The target is a DUF4065 domain-containing protein from Candidatus Phytoplasma pruni.

Target sequence (residues cited without a prefix): MSHHQNNSPYEQCVLDHLSQHDPGLIQSTFYLLKTAQEQNILDITNLKLQKLVYYSHIHHLVKTKQKEAIINSSIEAWPYGPVIPKLYFLFIGYQTQPIRIDFSQINFQIDVKPSLQTSIKYILKKYGSWSSVQLTDKSHTEDPWINAWRLNQRFEERIIPQNNIYEYYRQNKL

Starting antibody Fv (heavy chain H: and light chain L:, each numbered sequentially): VH: QVQLVQSGPEVKKPGTSMKISCKASGFTFKLDAIQWVRQARGQRLEWIGWILVKNGVTNYAQKFQERVTITRDMSTSTAYMELSSLRSEDTAVYYCAAHRLRYGGFFYWGQGTLVTVSS VL: DIQMTQSPSSLSASVGDRVTITCRASQSVYYALNWYQQKPGRAPKLLIYAADYLESGVPSRFSGSGSGTDFTLTISSLQPEDFATYYCQQLIYFTSTFGQGTKLEIK

Computed backbone of the complex, before any changes:
């Protein structure tokens, strides 16, 4: 079984841009991947990552009553659930294969505050063993995705509004 | 509407390379990617790869990874697909197609380019 | 690789018939499934994207349904111009696999 090291010039360019403009997303993503690797969760594909980061964001957003968000980038409804497009394109070279990161090659420090660490660890404990299919199917039953997927016209982006996420999941806790 | 016009048919000998152009009416306004697909006579459509028009990033099907190069020229709104080390089984009609990555299919296709590989 | 299997491989029908064509994926592709029509000597034409969305300019007699692994293309009342080969396509992770095609012939 082969795996892909995510160091292409394009992937590095996207990483540099996100680190400048949405550092919370990058920090939480790499913390999640590192923590998952340490826990021997080795099946995190791009699609599974999208769901775990999405749910980690939700848990944190609800826990802090919207005072602290970790995702400033747009979240969209795609055919395979909620997706953060900039994060998706960062890992597009892995296609369907699990993401493998050599953390000794990372040129930035992973520094995540304790409250966010707690949310990421909670989500990994509860959902880390779920397949991409299970996570995607779950997201397809939840109003933020359903409303964005069904309300949009053709050729429009299907943005999932952050407030719709908060309002749904404060009443439908993870 | 996006229009895609491909270069004309080619006859090639085994072991050589071929390069097909695909000129679009405009890259950045109405599409995210140019996709490449081929179809041998009587066979199913076979995906080759794509290029993102904004930044030139490519992704190739594993079957073609070692032999295909997809490029684009933003100034002429033209994508190119080059296939090296041609074999007789590479004889096919080659299509380019326009794609919006997030939620669409291949919504517009070029007219196709027949490439014949014969000794 | 995700395998896409269409059924039937060919079909004979009359104008006015309701036609269904199925497509099965070897693993879930969620809603990331497209349908194309191809006439001899012509490039394929997109009919349905994201399982059930009708492409602009495509007649309303065409519809798609399904999610996950099992999908259906329906033509509610077959017209003379609908005799063609139909392909499904999965497009998850922006890699692609096409079905083997279903040839729809006039009876």
């Amino acid at each position: 079984m082969s795996h892909h090291q995510n160091n292409s010039p394009y992937e590095q360019c996207v990483l540099d841009h996100l680190s400048q403009h949405d550092p919370g997303l990058i920090q939480s993503t790499f913390y999640l991947l590192k923590t998952a690797q340490e826990q021997n969760i080795l099946d995190i594909t791009n699609l599974k990552l999208q769901k775990l980061v999405y749910y980690s964001h939700i848990h944190h957003l609800v826990k802090t009553k919207q005072k602290e968000a970790i995702i400033n980038s747009s979240i969209e409804a795609w055919p395979y659930g909620p997706v953060i497009p900039k994060l998706y394109f960062l890992f597009i070279g892995y296609q369907t294969q699990p993401i493998r990161i050599d953390f000794s090659q990372i040129n930035f420090q992973i520094d995540v505050k304790p409250s966010l660490q707690t949310s990421i660890k909670y989500i990994l404990k509860k959902y880390g063993s779920w397949s991409s299919v299970q996570l995607t199917d779950k997201s397809h039953t939840e109003d933020p995705w359903i409303n964005a997927w069904r309300l949009n016209q053709r050729f429009e982006e299907r943005i999932i509004p952050q407030n719709n996420i908060y309002e749904y999941y404060r009443q439908n806790k993870l | 509407q996006v229009q895609l016009v491909q270069s004309g048919p080619e006859v090639k000998k085994p072991g050589t390379s071929m390069k097909i152009s695909c000129k679009a009416s405009g890259f950045t306004f109405k599409l995210d990617a140019i996709q490449w697909v081929r179809q041998a006579r009587g066979q199913r459509l076979e995906w080759i790869g794509w290029i993102l028009v904004k930044n030139g990033v490519t992704n190739y099907a594993q079957k073609f990874q070692e032999r295909v190069t997809i490029t684009r020229d933003m100034s002429t709104s033209t994508a190119y697909m080059e296939l090296s080390s041609l074999r007789s089984e590479d004889t096919a009609v080659y299509y380019c197609a326009a794609h919006r990555l997030r939620y669409g299919g291949f919504f517009y296709w070029g007219q196709g380019t027949l490439v014949t590989v014969s000794s | 690789d995700i395998q896409m299997t269409q059924s039937p491989s060919s079909l004979s029908a009359s104008v006015g018939d309701r036609v269904t064509i199925t497509c099965r994926a070897s693993q879930s592709v969620y809603y990331a499934l497209n349908w194309y029509q191809q006439k001899p000597g012509r490039a394929p034409k997109l009919l349905i994207y994201a399982a059930d969305y009708l492409e602009s300019g495509v007649p309303s007699r065409f519809s798609g349904s399904g999610s996950g692994t099992d999908f259906t293309l329906t033509i509610s009342s077959l017209q003379p111009e609908d005799f063609a080969t139909y392909y499904c396509q999965q497009l998850i992770y922006f890699t692609s696999t096409f079905g083997q095609g279903t040839k729809l012939e006039i009876k």

All structures and binding outcomes here are predicted by computation, and none comes from an experiment.

Design 1 makes H:Leu52Tyr/L:Tyr30Phe in the starting antibody. H:Leu52 only grazes the target's Tyr10, while L:Tyr30 lies against Leu47, Tyr80, Val133, Thr136 and His140 and hydrogen-bonds to the Val133 backbone. The pair is predicted to improve binding and becomes the incumbent. H:Tyr52 reaches Phe89 and Ile92, and L:Phe30 keeps its neighbors except Leu47 but gives up the hydrogen bond. Added hydrophobic burial may outweigh that loss, though the two effects cannot be separated.

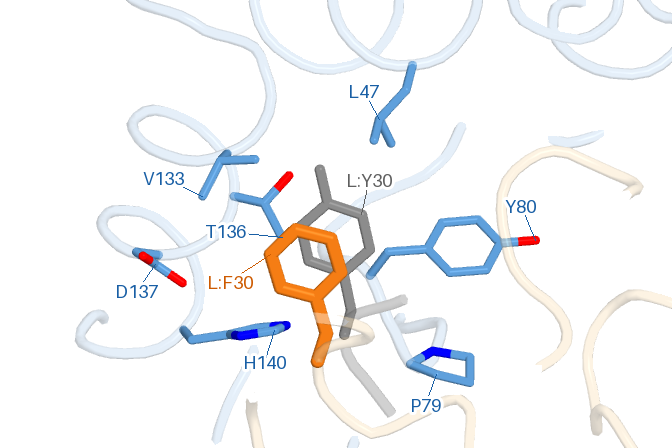
L:Tyr30Phe near Tyr80, Val133, Thr136 and His140, with the old side chain gray, the new one orange and target residues blue. In every panel, a dashed line is a polar contact in that particular model; some don't hold up in repeat predictions, and the text doesn't count them.

Design 2 is L:Ala32Gln, at an alanine in faint contact with Pro79 and Tyr80. The calculation disfavors it. Glutamine meets both residues more fully, and the L:Leu91 backbone gains a hydrogen bond to Tyr80, but L:Phe30 loses Tyr80 and L:Tyr31 loses Trp149. The longer side chain probably crowds its neighbors out of position.

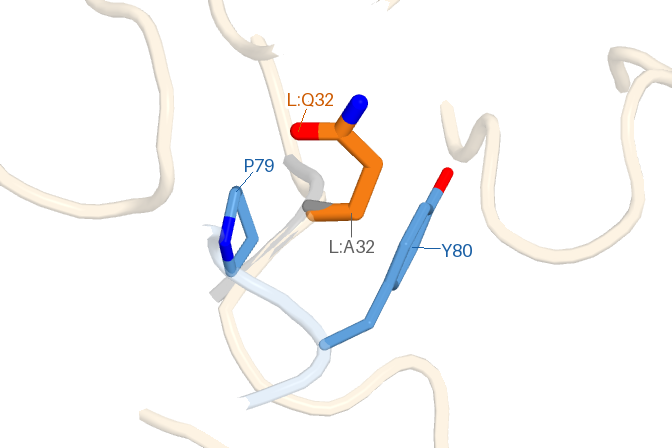
L:Ala32Gln beside the target's Pro79 and Tyr80.

Design 3 combines H:Arg102Lys/L:Ala32Leu. The arginine forms a salt bridge with Glu76 and touches Trp78 and Glu157, and the alanine again just brushes Pro79 and Tyr80. Predicted binding is reduced. Lysine keeps the salt bridge and Trp78 but misses Glu157, while leucine presses against Pro79 and Tyr80. H:Trp50 and H:Val57 also lose Ile92, and H:Asn59 its hydrogen bond to Gln95. Bulk at L:32 may shift the antibody, but the lysine could also be responsible.

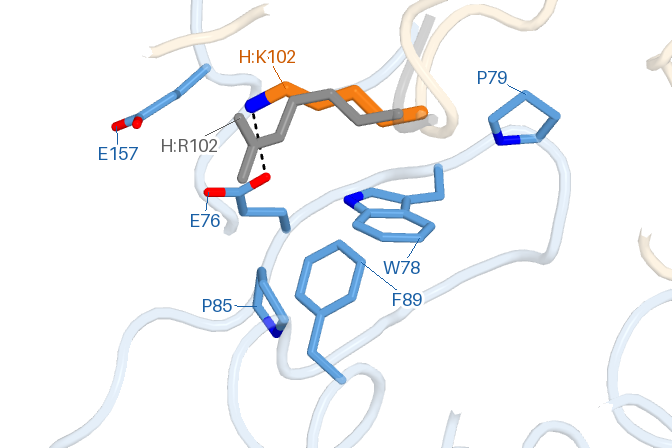
H:Arg102Lys with Glu76, Trp78 and Glu157 of the target.

Design 4, H:Asn55Tyr, replaces an asparagine that rests on Tyr10. This is expected to help, and it becomes the incumbent. Tyrosine stays on Tyr10, now joined by H:Val57. In the light chain, L:Phe30 gains Leu47 and L:Ile92 gains Tyr80, while L:Tyr31 loses Trp149. A broad ring likely covers the target's aromatic side chain better than a small amide does.

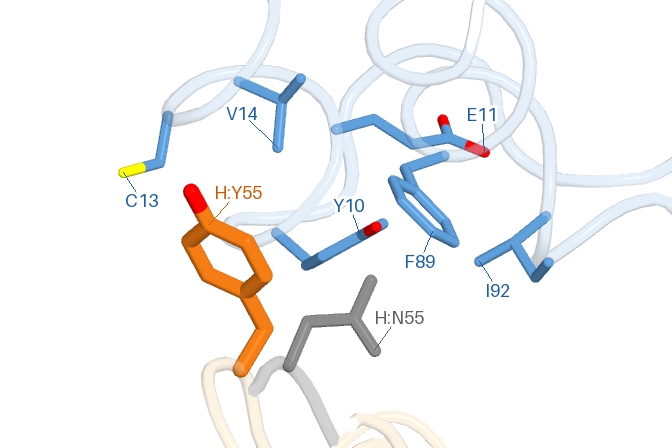
H:Asn55Tyr among the target's Tyr10, Val14, Phe89 and Ile92.

Design 5 carries H:Lys54Gly/H:Asn59Ser/L:Glu55Gln. Of the original residues, only H:Asn59 consistently engages the target, lying against Gln95 and hydrogen-bonding to it. The set is predicted to impair binding. None of the replacements holds a contact, and L:Tyr53 loses Arg158, although H:Tyr55 picks up Phe89 and L:Ala32 picks up Pro79. Serine seems too short to reach Gln95, a plausible cause that this combination does not isolate.

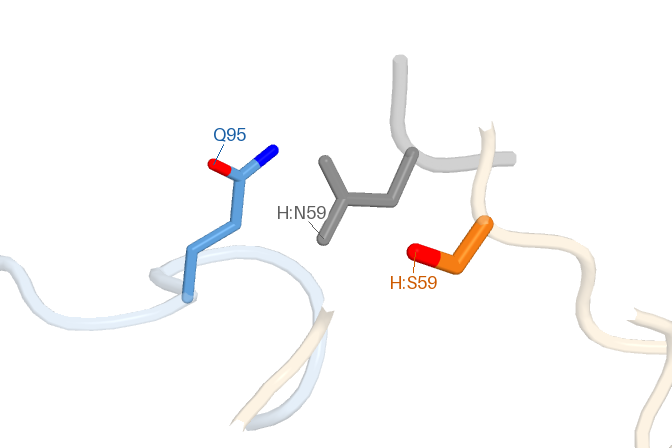
H:Asn59Ser next to the target's Gln95.

Design 6 tests H:Leu101Ile, where leucine sits against Phe89. Predicted binding is essentially unchanged, so the incumbent stays. Isoleucine retains Phe89 and adds Trp78, suggesting that this aromatic patch accepts either branching pattern in a hydrophobic side chain of this size.

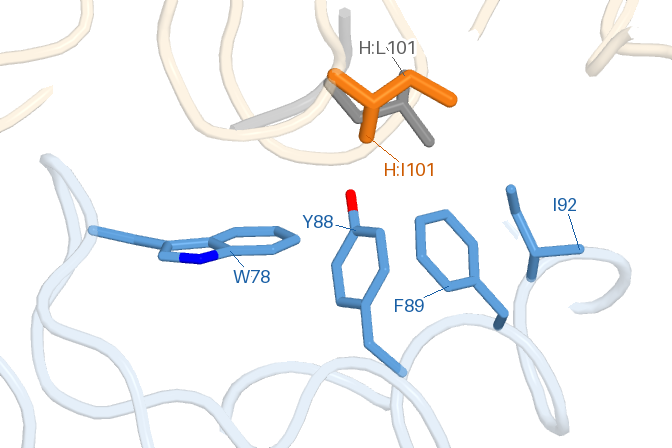
H:Leu101Ile facing the target's Trp78, Tyr88, Phe89 and Ile92.

Design 7 pairs H:Lys54Gly/L:Tyr53His. The lysine has no lasting target partner, whereas the tyrosine touches Trp149 and Arg158 and hydrogen-bonds to the Trp149 backbone. The pair is disfavored by the calculation. Glycine makes no regular contact, and histidine stays against Trp149 but trades the backbone bond for one to Arg158. Elsewhere, H:Arg100 gains a salt bridge with Glu156, L:Tyr31 regains Trp149, and L:Phe30 loses Leu47. The lost backbone bond may matter more than the gains, or glycine may loosen its loop.

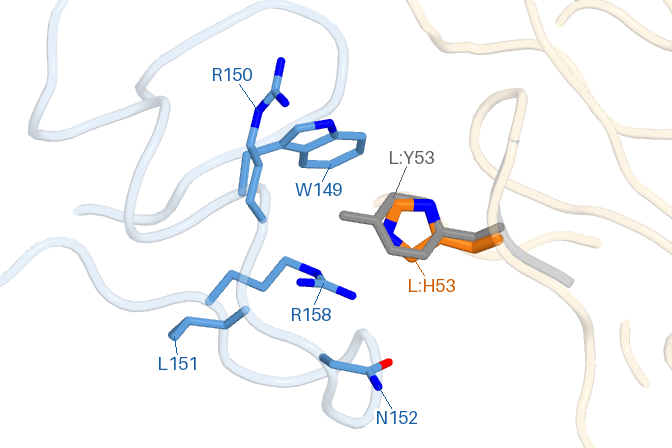
L:Tyr53His near the target's Trp149 and Arg158.

Design 8 is L:Ile92Val, shortening a side chain that leans on Tyr80. It is predicted to be harmless, but offers no advantage and is not kept. Valine only skims Tyr80, and L:Tyr93 gains contact with Gln95. Either the isoleucine contact contributes little or the neighbor compensates.

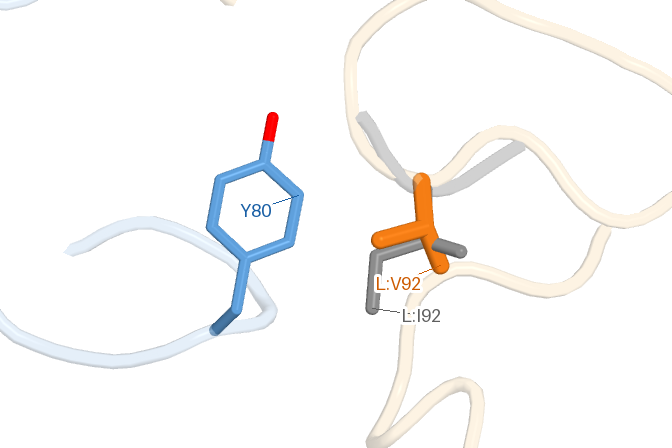
L:Ile92Val beside the target's Tyr80.

Design 9 introduces H:Asp32Tyr/L:Tyr53Phe/L:Glu55Arg. Neither acidic residue has a persistent target contact, while L:Tyr53 engages Trp149 and Arg158 as before. These substitutions are expected to hurt. H:Tyr32 and L:Arg55 find no stable partner, and phenylalanine keeps its ring on Trp149 but loses Arg158 and the backbone hydrogen bond. As in design 7, this points to a role for the tyrosine hydroxyl, though the charge changes could also contribute.

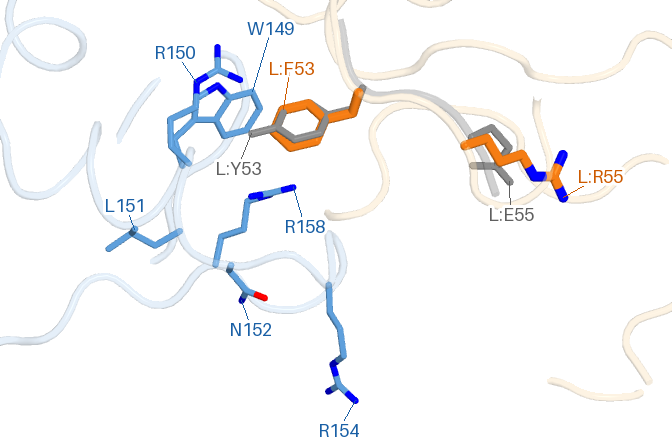
L:Tyr53Phe/L:Glu55Arg with the target's Trp149, Arg150, Arg154 and Arg158.

Design 10, L:Phe30Ile, replaces a ring surrounded by Leu47, Tyr80, Val133, Thr136 and His140. Predicted binding is sharply reduced. Isoleucine reaches only Thr136. H:Tyr103 also loses contact with Glu156, and L:Tyr53 loses Arg158 while gaining a hydrogen bond to Trp149. Hydrophobicity alone appears insufficient in this pocket, which probably needs a flat ring to span it.

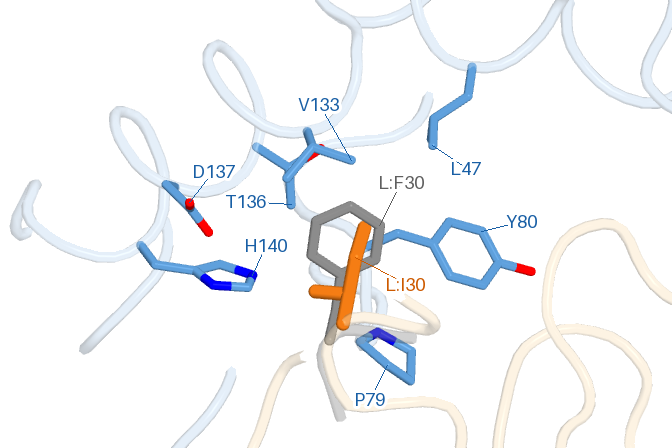
L:Phe30Ile among the target's Leu47, Tyr80, Val133, Thr136 and His140.

Design 11 makes H:Tyr55Thr at the ring that covers Tyr10. It is predicted to be harmful. Threonine still touches Tyr10, while L:Phe30 loses Leu47 and L:Phe94 gains Gln95. Like the original asparagine, it likely offers too little surface to match tyrosine.

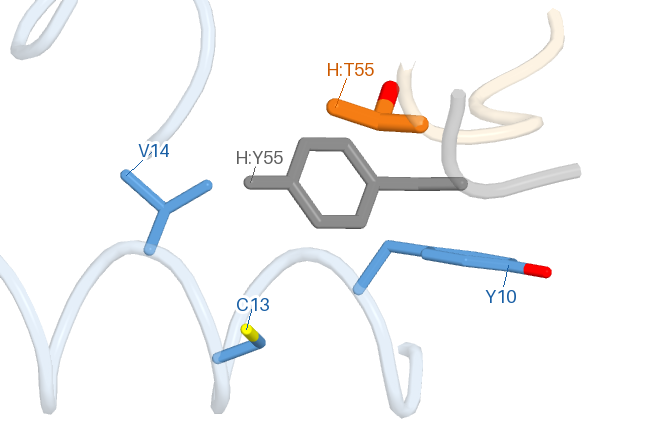
H:Tyr55Thr near the target's Tyr10, Cys13 and Val14.

Design 12 brings together H:Tyr52Trp/L:Phe30His/L:Tyr31Phe. In the incumbent, H:Tyr52 contacts Phe89, L:Phe30 fills the pocket probed in design 10, and L:Tyr31 meets Pro79, His140 and Trp145. The calculation favors the combination, making it the incumbent. Tryptophan spans Tyr10 and Phe89. Histidine keeps the pocket contacts except Leu47 and hydrogen-bonds to Asp137, and L:Phe31 retains its neighbors while forming a backbone-to-backbone hydrogen bond with Pro79.

Further hydrogen bonds link H:Asn59 to the Ile92 backbone, the H:Tyr60 backbone to Gln95, and H:Tyr103 to Arg158, while H:Arg102 fits less closely against Glu76 and L:Phe94 loses Ile92. Adding polar partners while preserving ring contacts may explain the gain, but no single substitution can be credited.

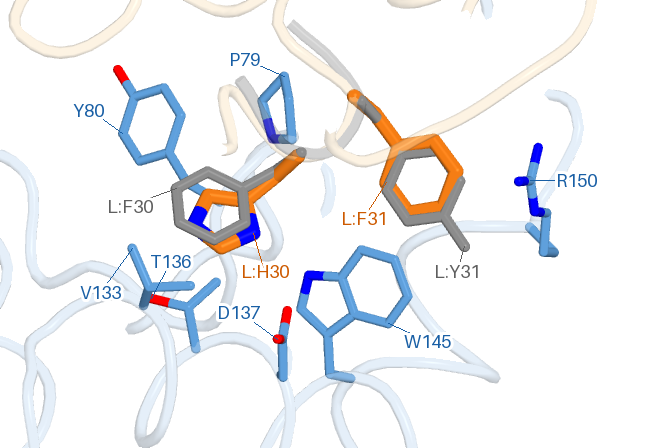
L:Phe30His/L:Tyr31Phe with the target's Pro79, Tyr80, Thr136, Asp137 and Trp145.

Design 13 is H:Tyr55Lys/L:Asp52Val/L:Glu55Lys. H:Tyr55 lies on Tyr10, L:Asp52 forms a salt bridge with Arg150, and L:Glu55 has no dependable contact. The set is predicted to impair binding severely. The complex cannot be modelled reliably, so new contacts are unknown. Removing the ring, removing the salt-bridge partner and adding positive charge could each play a part.

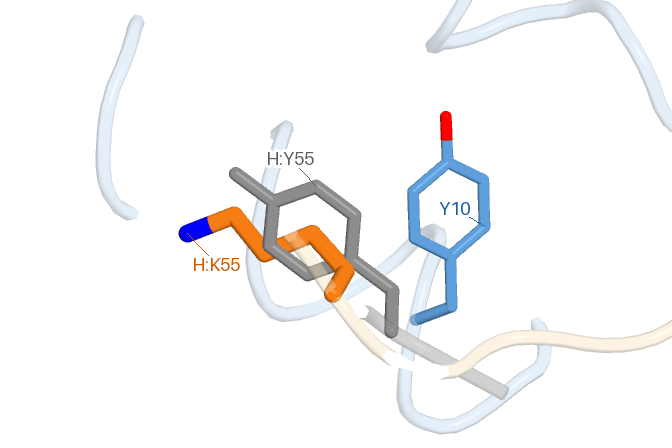
H:Tyr55Lys and the target's Tyr10.

Design 14 tries L:Ala32Val, where alanine now nestles against Tyr80. It is strongly disfavored by the calculation. No trustworthy binding arrangement emerges, so contacts cannot explain the result. Together with the glutamine and leucine variants, it suggests that space here is tight, perhaps especially for a side chain that branches close to the backbone.

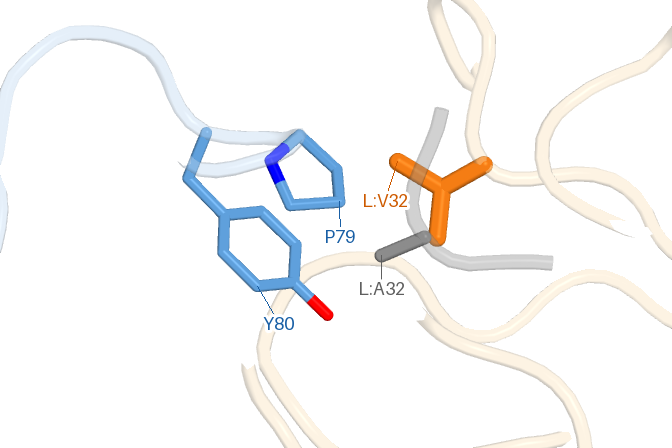
L:Ala32Val beside the target's Pro79 and Tyr80.

Design 12 is the best overall. It differs from the start by H:Leu52Trp/H:Asn55Tyr/L:Tyr30His/L:Tyr31Phe, has a confidently modelled interface, and is predicted to bind far better.

Final sequence: VH: QVQLVQSGPEVKKPGTSMKISCKASGFTFKLDAIQWVRQARGQRLEWIGWIWVKYGVTNYAQKFQERVTITRDMSTSTAYMELSSLRSEDTAVYYCAAHRLRYGGFFYWGQGTLVTVSS VL: DIQMTQSPSSLSASVGDRVTITCRASQSVHFALNWYQQKPGRAPKLLIYAADYLESGVPSRFSGSGSGTDFTLTISSLQPEDFATYYCQQLIYFTSTFGQGTKLEIK

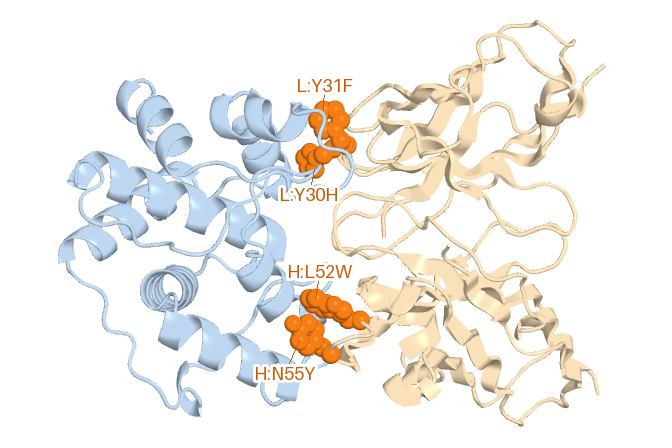
The whole final complex, with the target pale blue, the antibody pale orange and side chains that differ from the start as orange spheres.

Against this target, the predictions favor aromatic side chains supported by well-placed polar groups. L:30 calls for a ring among Tyr80, Val133, Thr136 and His140, with histidine also able to reach Asp137. Large rings at H:52 and H:55 suit the Tyr10 and Phe89 surface, and phenylalanine at L:31 fits against Pro79, His140 and Trp145. H:Tyr103, L:Tyr93 and L:Phe94 contribute further aromatic contacts, though they were never varied.

The favored designs also keep L:Tyr53 bonded to the Trp149 backbone, H:Asn59 on Gln95, H:Arg102 paired with Glu76 and L:Asp52 paired with Arg150, although each was replaced only alongside other substitutions. Leucine or isoleucine serves at H:101, and isoleucine or valine at L:92. The calculations argue against a small polar residue at H:55 and, most strongly, against an aliphatic replacement such as isoleucine at L:30 or enlarging the alanine at L:32.